The target is a DUF732 domain-containing protein from Mycobacterium talmoniae: MRLANLLAPLVGLGVTLASPAHATGPTDTEFLHTLDQAQITYTSPDAAISYAQRVCQALDDDKPDKDILSLMISDNPTLLEWQAGAFLGASVAAYCPQHNR

The starting binder is an antibody Fv: VH: EVQLQESGAELMKPGASVKISCKATGYSITDYVMEWIKQRPGHSLEWIGEIKPKYGLIYYNEKVKGKVTFTADASSNTAYMQLSSLTSEDSAVYYCARYFLGDDYWGQGTTLTVSS VL: DIELTQSPATLSVTPGDSVSLSCRASQSILFLLHWYQQKSHESPRLLIKYVDDLDSGIPSRFSGSGSGTDFTLSINSVETEDFGVYFCQQAANAPKTFGGGTKLDIK

The two are predicted to dock like this:
């Protein structure tokens, strides 16, 4: 999956409240199960979850839903449109339910 | 101008197999998804599945898995749907349709009648 | 499978009337809903894609609205060429599914 490359070096200095390491919770497990049911392949659970969070960010930024769908398919030409739709719906349900409509 | 021309009507016996063709003109079938849709008399439209020929991607409705096979031939610009082990439930009109932001071009339909 | 329920099943109107056709999904399909028209002895024709985008060549008296589970096709001032059957289709999950159709008849 390739909406955009997301490489951010973690740069920390000094002692702060420890950020919890990302762990796969029940929400993440349910999300990944939905992708598996839609036969969507991904390089890793973390990559799929990161992609879903970028989908949610694009929705937060008011990017039109159709443009997000088109970008998913353009970046992932092995997706059928209903698979991209299933990914979009699963992403909203898991990570940005305020966009559920 | 985009057009989809399907093969002619078929009268078949139960247990036989049939292959319906959908020839495209005005575009290359490798550039778009092709969908197949069934319509029985007095029933709504039923999605059979789709093929994305450029990537060899095929999805069948689970209700027809094992009965239906999609293929596409780039050199003849023709998509095919084969139905096997025909029963009277397969009697319907079958459409091919190009998918691009909805099914924007449809074949004229192929009427299949399965009777003993 | 996502079920689409269309209502009414049949709608009898006089040309010039305005009508609304309902399509209700059994679960959210977001914006991934298309509308088709089918006239007697013809293939379906795409009218509206993604809820509210009129396909090329479709008259502006047609419009669509809704989101999530509840969708409407509106025809402002029905013309005689509009009679036929209207189907909604969801493209959010496989299998893609169609509604049962609304037949628009001349009164």
């Amino acid at each position: 999956m390739r909406l955009a490359n997301l490489l951010a070096p973690l740069v920390g200095l000094g002692v702060t409240l420890a950020s919890p390491a990302h762990a796969t919770g029940p929400t993440d497990t349910e999300f990944l199960h939905t992708l598996d049911q839609a036969q969507i392949t991904y390089t890793s659970p973390d990559a799929a979850i990161s992609y879903a969070q970028r989908v949610c960010q694009a929705l937060d930024d008011d990017k039109p839903d159709k443009d997000i769908l088109s970008l998913m398919i353009s970046d992932n030409p092995t997706l059928l449109e209903w698979q991209a739709g299933a990914f979009l719906g699963a992403s909203v349900a898991a990570y940005c339910p305020q966009h559920n409509r | 101008e985009v057009q989809l021309q399907e093969s002619g009507a078929e009268l078949m016996k139960p247990g036989a197999s049939v292959k319906i063709s959908c020839k495209a003109t005005g575009y290359s079938i490798t550039d778009y998804v092709m969908e197949w849709i069934k319509q029985r008399p007095g029933h709504s439209l039923e999605w059979i599945g789709e093929i994305k020929p450029k990537y060899g991607l095929i999805y069948y409705n689970e209700k027809v898995k094992g009965k239906v096979t999609f293929t596409a031939d780039a050199s003849s610009n023709t998509a095919y749907m084969q139905l096997s082990s025909l029963t009277s439930e397969d009697s319907a009109v079958y459409y091919c349709a190009r998918y691009f932001l909805g099914d924007d071009y449809w074949g004229q339909g192929t009427t299949l009648t399965v009777s003993s | 499978d996502i079920e689409l329920t269309q209502s009414p099943a049949t709608l009898s109107v006089t040309p010039g009337d305005s009508v609304s056709l309902s399509c209700r999904a059994s679960q959210s399909i977001l914006f991934l809903l298309h509308w088709y028209q089918q006239k007697s002895h013809e293939s379906p024709r795409l009218l509206i894609k993604y809820v509210d985008d009129l396909d090329s060549g479709i008259p502006s008296r047609f419009s669509g609205s809704g989101s999530g589970t509840d969708f409407t096709l509106s025809i402002n001032s029905v013309e005689t060429e509009d009679f036929g059957v209207y189907f909604c289709q969801q493209a959010a999950n496989a299998p893609k599914t169609f509604g049962g159709g609304t037949k628009l008849d001349i009164k």

The site on the target runs from a helical stretch bearing Asp65, Lys66 and Leu69, through a loop with Pro77, Thr78 and Leu80, to a helical stretch spanning Glu81 to Val92 and the terminal Asn100 and Arg101. Numbering is sequential along each chain and follows no antibody scheme. All structures and binding outcomes here are computational predictions, and none comes from an assay. Each variant is made from and compared with the baseline, the best design so far.

## Variant 1: light-chain L30W/V51A/A92Y

Light-chain Leu30 rests against target Leu88, Val51 has no steady contact, and Ala92 grazes target Trp82, Gly85 and Ala86. Together, the substitutions are predicted to stabilize the complex, and this variant becomes the baseline.

Trp30 spreads over target Leu88, Gly89, Val92 and Arg101, and Tyr92 covers target Gly85, although light-chain framework contacts with Arg101 disappear. Glycines leave room on a helix surface, which the rings plausibly fill, but no single substitution can be credited.

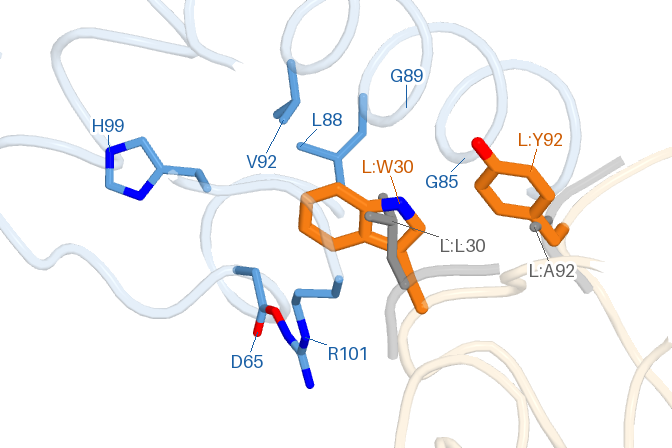
Light-chain L30W/A92Y, with old side chains gray, new ones orange, and target residues including Gly85, Leu88, Gly89 and Val92 blue. Each close-up shows one of several predicted models, with close polar atoms joined by dashes; a bond that most other predictions lack is treated as absent in the text.

## Variant 2: heavy-chain Y99R, light-chain L32W

Heavy-chain Tyr99 hydrogen-bonds to target Glu81, against which both it and light-chain Leu32 lie. One would expect this variant to bind far more weakly than the baseline.

Arg99 scarcely reaches Glu81, despite their opposite charges. Trp32 contacts target Leu69, Glu81 and Gly85, but light-chain Phe31 and Tyr50 lose contacts around target Lys66. The lost tyrosine bond, crowding by tryptophan, or both may be responsible.

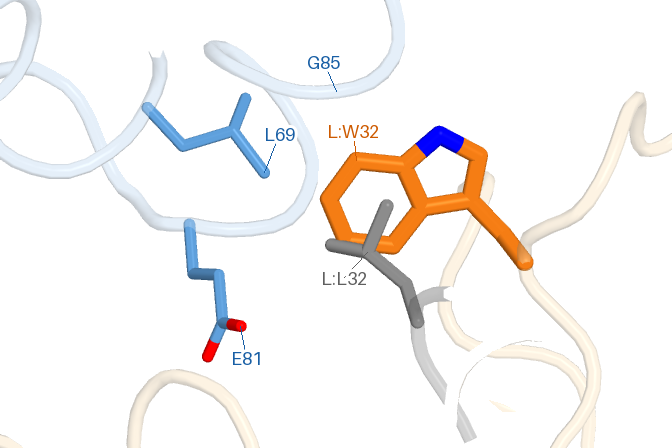
Light-chain L32W beside target Leu69, Glu81 and Gly85.

## Variant 3: heavy-chain K52L/D104S

Heavy-chain Lys52 hydrogen-bonds to the backbone of target Pro77, while Asp104 makes no lasting contact. The predicted outcome is improved engagement, and both substitutions are carried forward.

Leu52 only brushes Pro77, Ser104 stays clear of the target, and heavy-chain Leu101 now meets target Ser70. These contacts do not readily explain the gain.

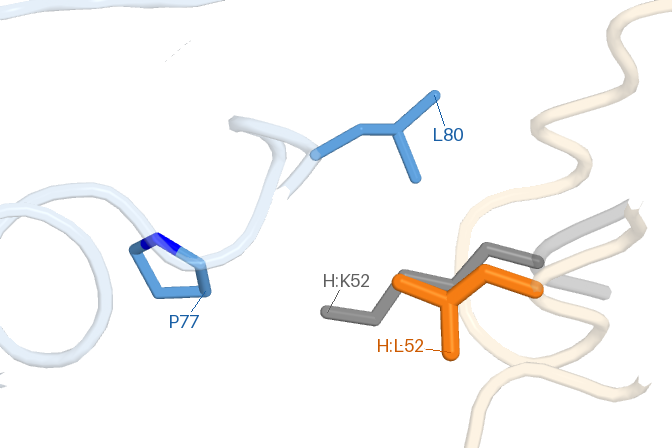
Heavy-chain K52L beside target Pro77 and Leu80.

## Variant 4: heavy-chain Y55L, light-chain W30Q/A91I

Heavy-chain Tyr55 lies on target Pro77 and Thr78. Light-chain Trp30 covers the target patch around Leu88, Val92 and Arg101, and Ala91 grazes target Trp82. The substitutions greatly destabilize the modelled complex.

Leu55 loses Pro77, and Ile91 adds little. Gln30 hydrogen-bonds to the target's terminal residues but gives up Leu88 and Val92. The new polar bonds probably cannot replace the lost aromatic packing.

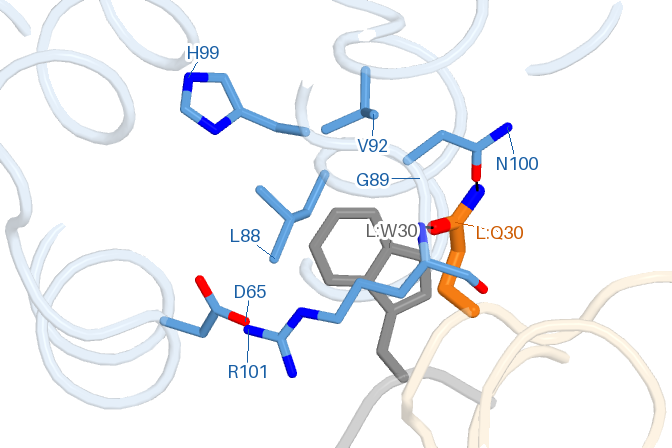
Light-chain W30Q among target Leu88, Gly89, Val92, Asn100 and Arg101.

## Variant 5: light-chain S28N

Light-chain Ser28 hydrogen-bonds to the backbone of target Arg101. The asparagine variant is expected to bind more weakly.

Asn28 forfeits that bond and merely skims target Asn100, while light-chain packing on target Glu81 diminishes. The likely cost is a well-placed bond lost with little local compensation.

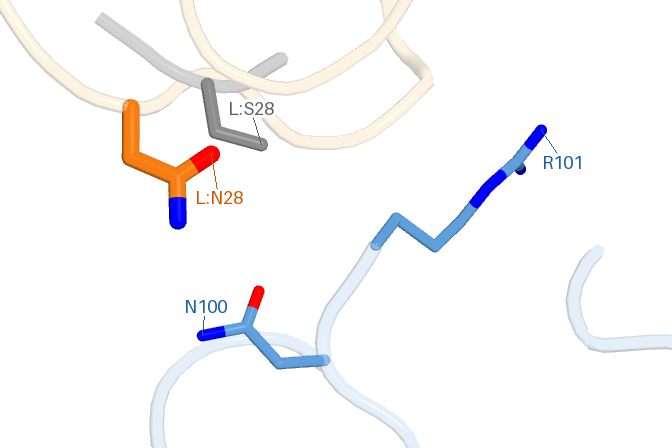
Light-chain S28N beside target Asn100 and Arg101.

## Variant 6: heavy-chain Y59L, light-chain Y92W/K96S

Heavy-chain Tyr59 packs against target Trp82, which light-chain Lys96 just touches, and light-chain Tyr92 covers target Gly85 and Ala86. Predicted engagement is essentially unchanged, so the baseline stands.

Leu59 still meets Trp82, Trp92 covers target Gly85 and Gly89, and Ser96 is out of contact. Heavy-chain Glu50 loses its hydrogen bond to Trp82. Positions 59 and 92 may tolerate these replacements because packing survives, though opposing effects could also cancel.

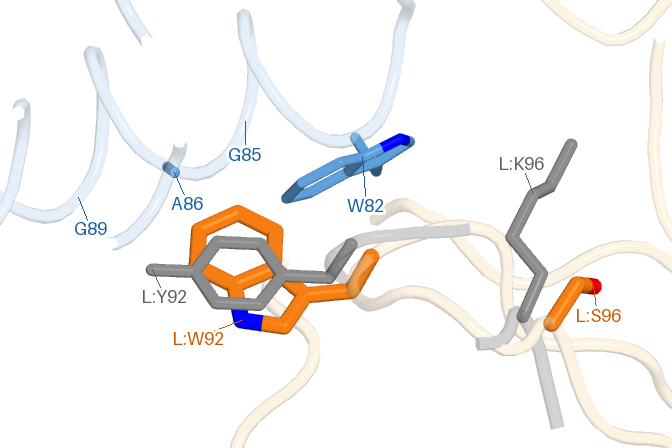
Light-chain Y92W/K96S with target Trp82, Gly85, Ala86 and Gly89.

## Variant 7: heavy-chain Y59S, light-chain F31L

Heavy-chain Tyr59 rests on target Trp82, and light-chain Phe31 spans target Asp65, Lys66 and Leu69. The pair of substitutions is predicted to destabilize the complex severely.

Ser59 hardly reaches Trp82, Leu31 keeps only Asp65, and light-chain Tyr50 also loses contacts. The smaller side chains seem to leave both patches underpacked.

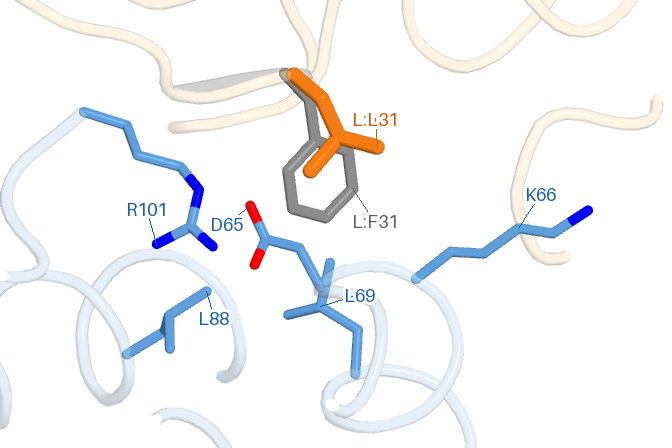
Light-chain F31L near target Asp65, Lys66 and Leu69.

## Variant 8: heavy-chain V33M, light-chain D53E

Heavy-chain Val33 grazes target Leu80, and light-chain Asp53 forms a salt bridge with target Lys66. One would expect weaker binding from this variant.

Met33 now presses against Leu80, and Glu53 keeps the salt bridge, so the contacts do not explain the loss. Longer, more flexible side chains may cost more to hold in place.

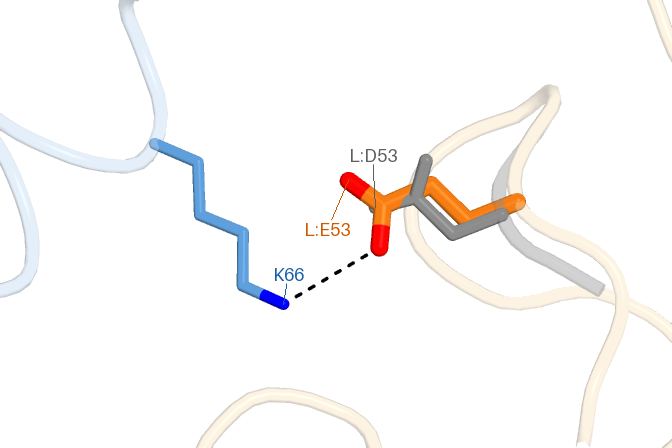
Light-chain D53E beside target Lys66.

## Variant 9: light-chain D52F

Light-chain Asp52 also forms a salt bridge with target Lys66. The computed outcome is a large loss of engagement.

Phe52 finds no steady partner, and light-chain Tyr50 loses its backbone hydrogen bond to Lys66. This lone substitution suggests that the aspartate both complements the lysine's charge and helps seat its own loop.

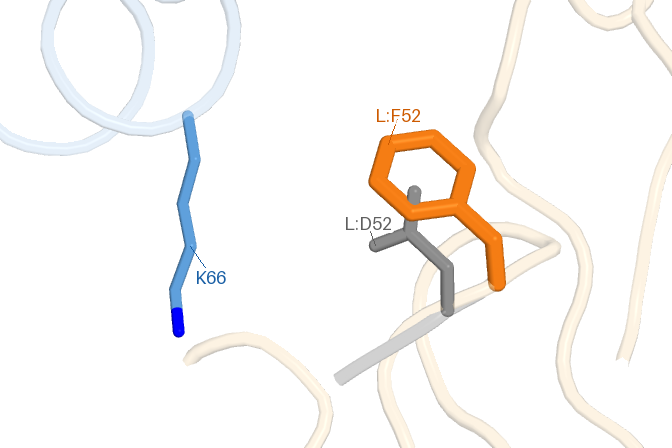
Light-chain D52F beside target Lys66.

## Variant 10: heavy-chain L57Q

Heavy-chain Leu57 contacts target Arg2, Thr78 and Leu80. Glutamine leaves the predicted stability of the complex about the same and is not retained.

Gln57 stays against Leu80 and hydrogen-bonds to the Thr78 backbone, apparently an even trade of nonpolar contact for a polar one.

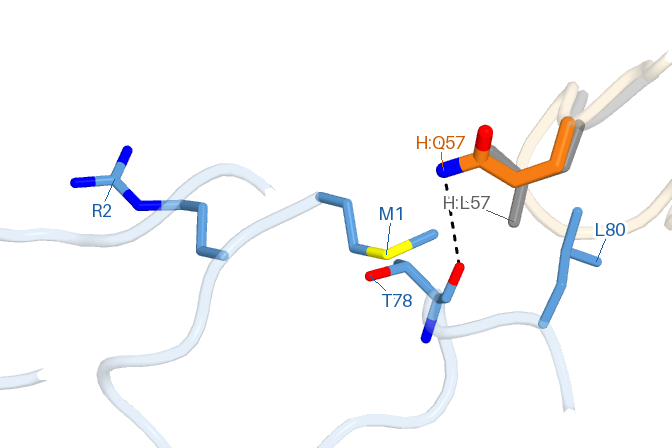
Heavy-chain L57Q near target Arg2, Thr78 and Leu80.

## Variant 11: heavy-chain Y99H, light-chain Y92L/A94N

Heavy-chain Tyr99 hydrogen-bonds to target Glu81. Light-chain Tyr92 covers target Gly85 and Ala86, and Ala94 abuts target Trp82. This variant is expected to bind much more weakly.

His99 loses the bond, Leu92 uncovers Gly85, and Asn94 remains against Trp82. Light-chain contacts with target Arg101 also fade. As with Y99R, losing the Glu81 bond is a plausible cause, although neither variant isolates it.

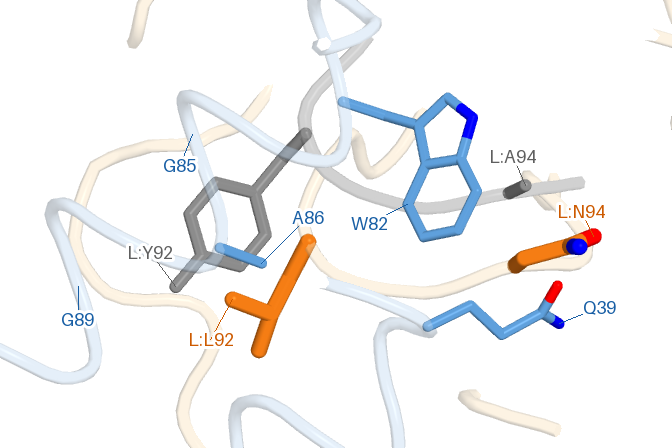
Light-chain Y92L/A94N near target Trp82, Gly85 and Ala86.

## Variant 12: heavy-chain L101K

Heavy-chain Leu101 lies against target Ser70. Lysine improves predicted engagement, and this variant becomes the baseline.

Lys101 hydrogen-bonds to target Ser70 and Ser74 while packing along Ser70 and Ile73. It probably suits this mixed surface because its hydrocarbon stem can cover the isoleucine while its amino group reaches the serines.

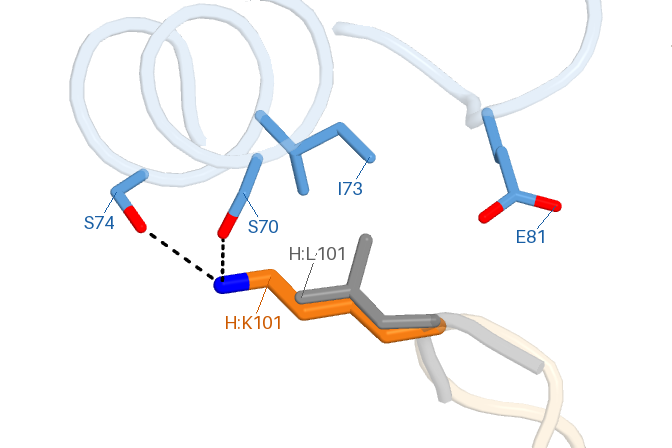
Heavy-chain L101K with target Ser70, Ile73, Ser74 and Glu81.

## Variant 13: light-chain S28Q/Y50Q

Light-chain Ser28 bonds to the target Arg101 backbone. Light-chain Tyr50 lies across target Lys66, Leu69 and Glu81, hydrogen-bonding to both charged residues. The modelled complex is about as stable with the substitutions, and the baseline is kept.

Gln50 preserves the hydrogen bonds without the ring's packing. Gln28 bonds to target Asn100 and leans on Arg101. Unlike asparagine, it may be long enough to find replacement contacts.

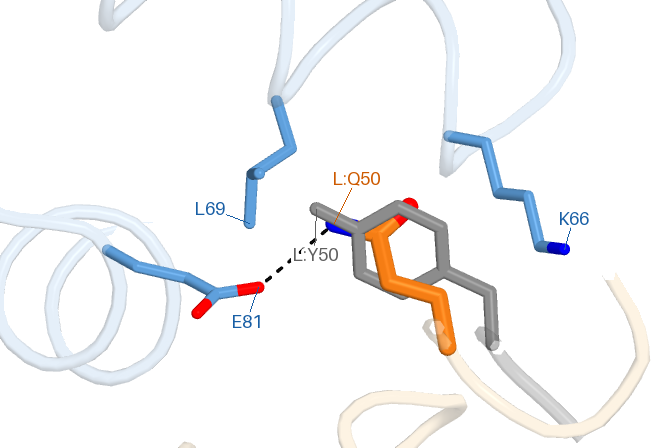
Light-chain Y50Q with target Lys66, Leu69 and Glu81.

## Variant 14: light-chain Y50D/D52E/D53G

Light-chain Tyr50 links target Lys66, Leu69 and Glu81, while light-chain Asp52 and Asp53 pair with that lysine. One would expect far weaker binding.

Glu52 keeps its salt bridge, Gly53 makes none, and Asp50 brings negative charge close to Glu81. Repulsion and the missing bridge probably outweigh new contacts, including a salt bridge from light-chain Lys96 to Glu81.

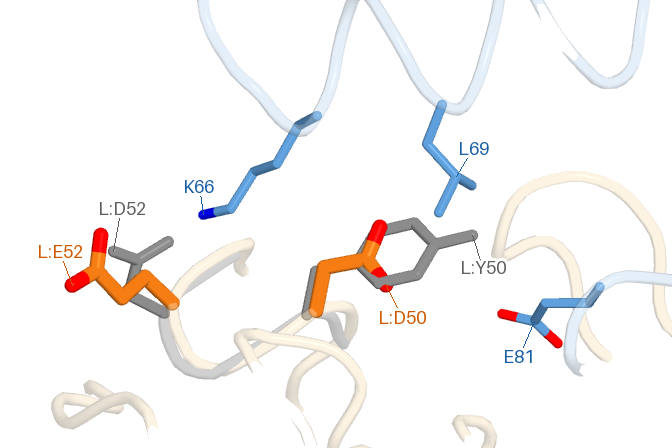
Light-chain Y50D/D52E with target Lys66, Leu69 and Glu81.

## Variant 15: heavy-chain L57V, light-chain F31Y

Heavy-chain Leu57 touches target Thr78 and Leu80, and light-chain Phe31 spans target Asp65, Lys66 and Leu69. Predicted engagement falls sharply.

Val57 loses Thr78, while Tyr31 keeps the same partners. Heavy-chain Lys101 and light-chain Leu32 also lose packing. The added hydroxyl may fit poorly and shift the interface, but the contacts only partly explain so large a loss.

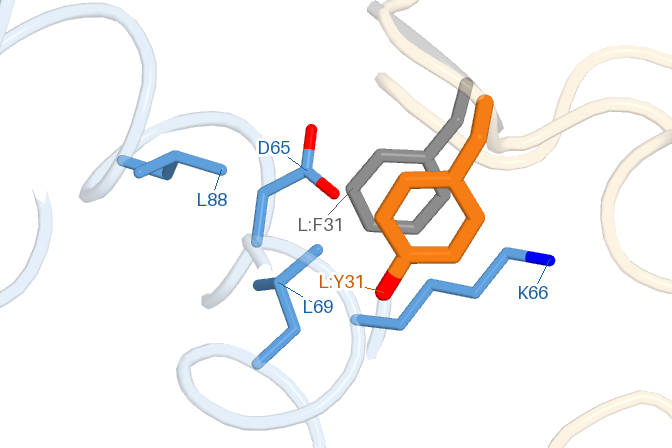
Light-chain F31Y with target Asp65, Lys66, Leu69 and Leu88.

## Variant 16: light-chain D52Y

Light-chain Asp52 pairs with target Lys66 in the baseline. Tyrosine is predicted to destabilize the complex.

Tyr52 makes no lasting contact, and light-chain Leu32 and Tyr50 lose contacts too. As with phenylalanine, a neutral ring appears unable to stand in for the carboxylate.

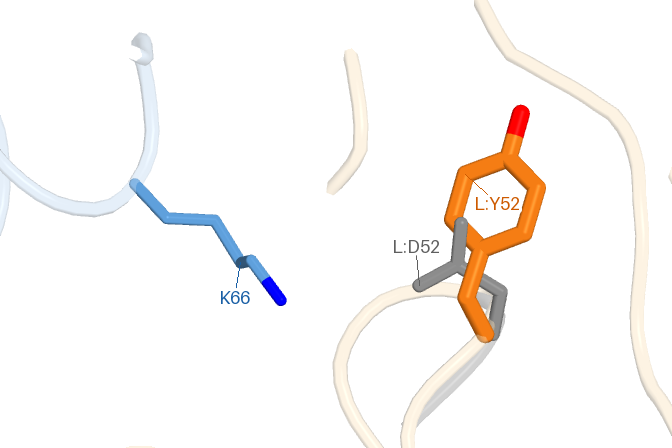
Light-chain D52Y beside target Lys66.

## What the target asks of a binder

The best design is variant 12, which carries heavy-chain K52L/L101K/D104S and light-chain L30W/V51A/A92Y: VH: EVQLQESGAELMKPGASVKISCKATGYSITDYVMEWIKQRPGHSLEWIGEILPKYGLIYYNEKVKGKVTFTADASSNTAYMQLSSLTSEDSAVYYCARYFKGDSYWGQGTTLTVSS VL: DIELTQSPATLSVTPGDSVSLSCRASQSIWFLLHWYQQKSHESPRLLIKYADDLDSGIPSRFSGSGSGTDFTLSINSVETEDFGVYFCQQAYNAPKTFGGGTKLDIK

It is predicted to bind far better than the starting Fv, and its interface is modelled with confidence.

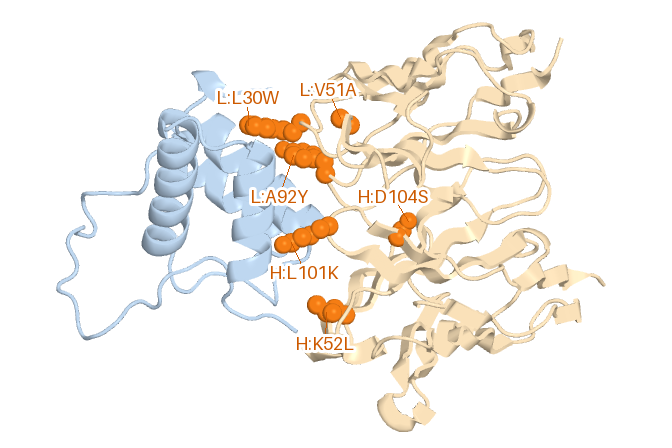
The whole final complex, with the target pale blue, the binder pale orange, and side chains that differ from the start as orange spheres.

In the light chain, the predictions favor broad rings against the target's helices: Trp30 over Leu88, Gly89 and Val92, Phe31 beside Lys66 and Leu69, and tyrosine or perhaps tryptophan at position 92 over Gly85. They also favor aspartates at 52 and 53 facing target Lys66, a neutral hydrogen-bond donor at 50 facing target Glu81, and Ser28 at the target's terminus.

In the heavy chain, they favor Tyr99 against target Glu81, Lys101 along target Ser70, Ile73 and Ser74, Tyr55 on target Pro77, and a bulky side chain at 59 against target Trp82. Position 57 accepts leucine or glutamine.

They disfavor shrinking the interface rings to side chains that lose their contacts, replacing light-chain Asp52 with an aromatic residue, and placing an acid near target Glu81. Enlarging light-chain 31 or 32 is also suspect. The evidence is clearest for heavy-chain 57 and 101 and light-chain 28 and 52, which are varied alone, whereas the other preferences are inferred from combined substitutions.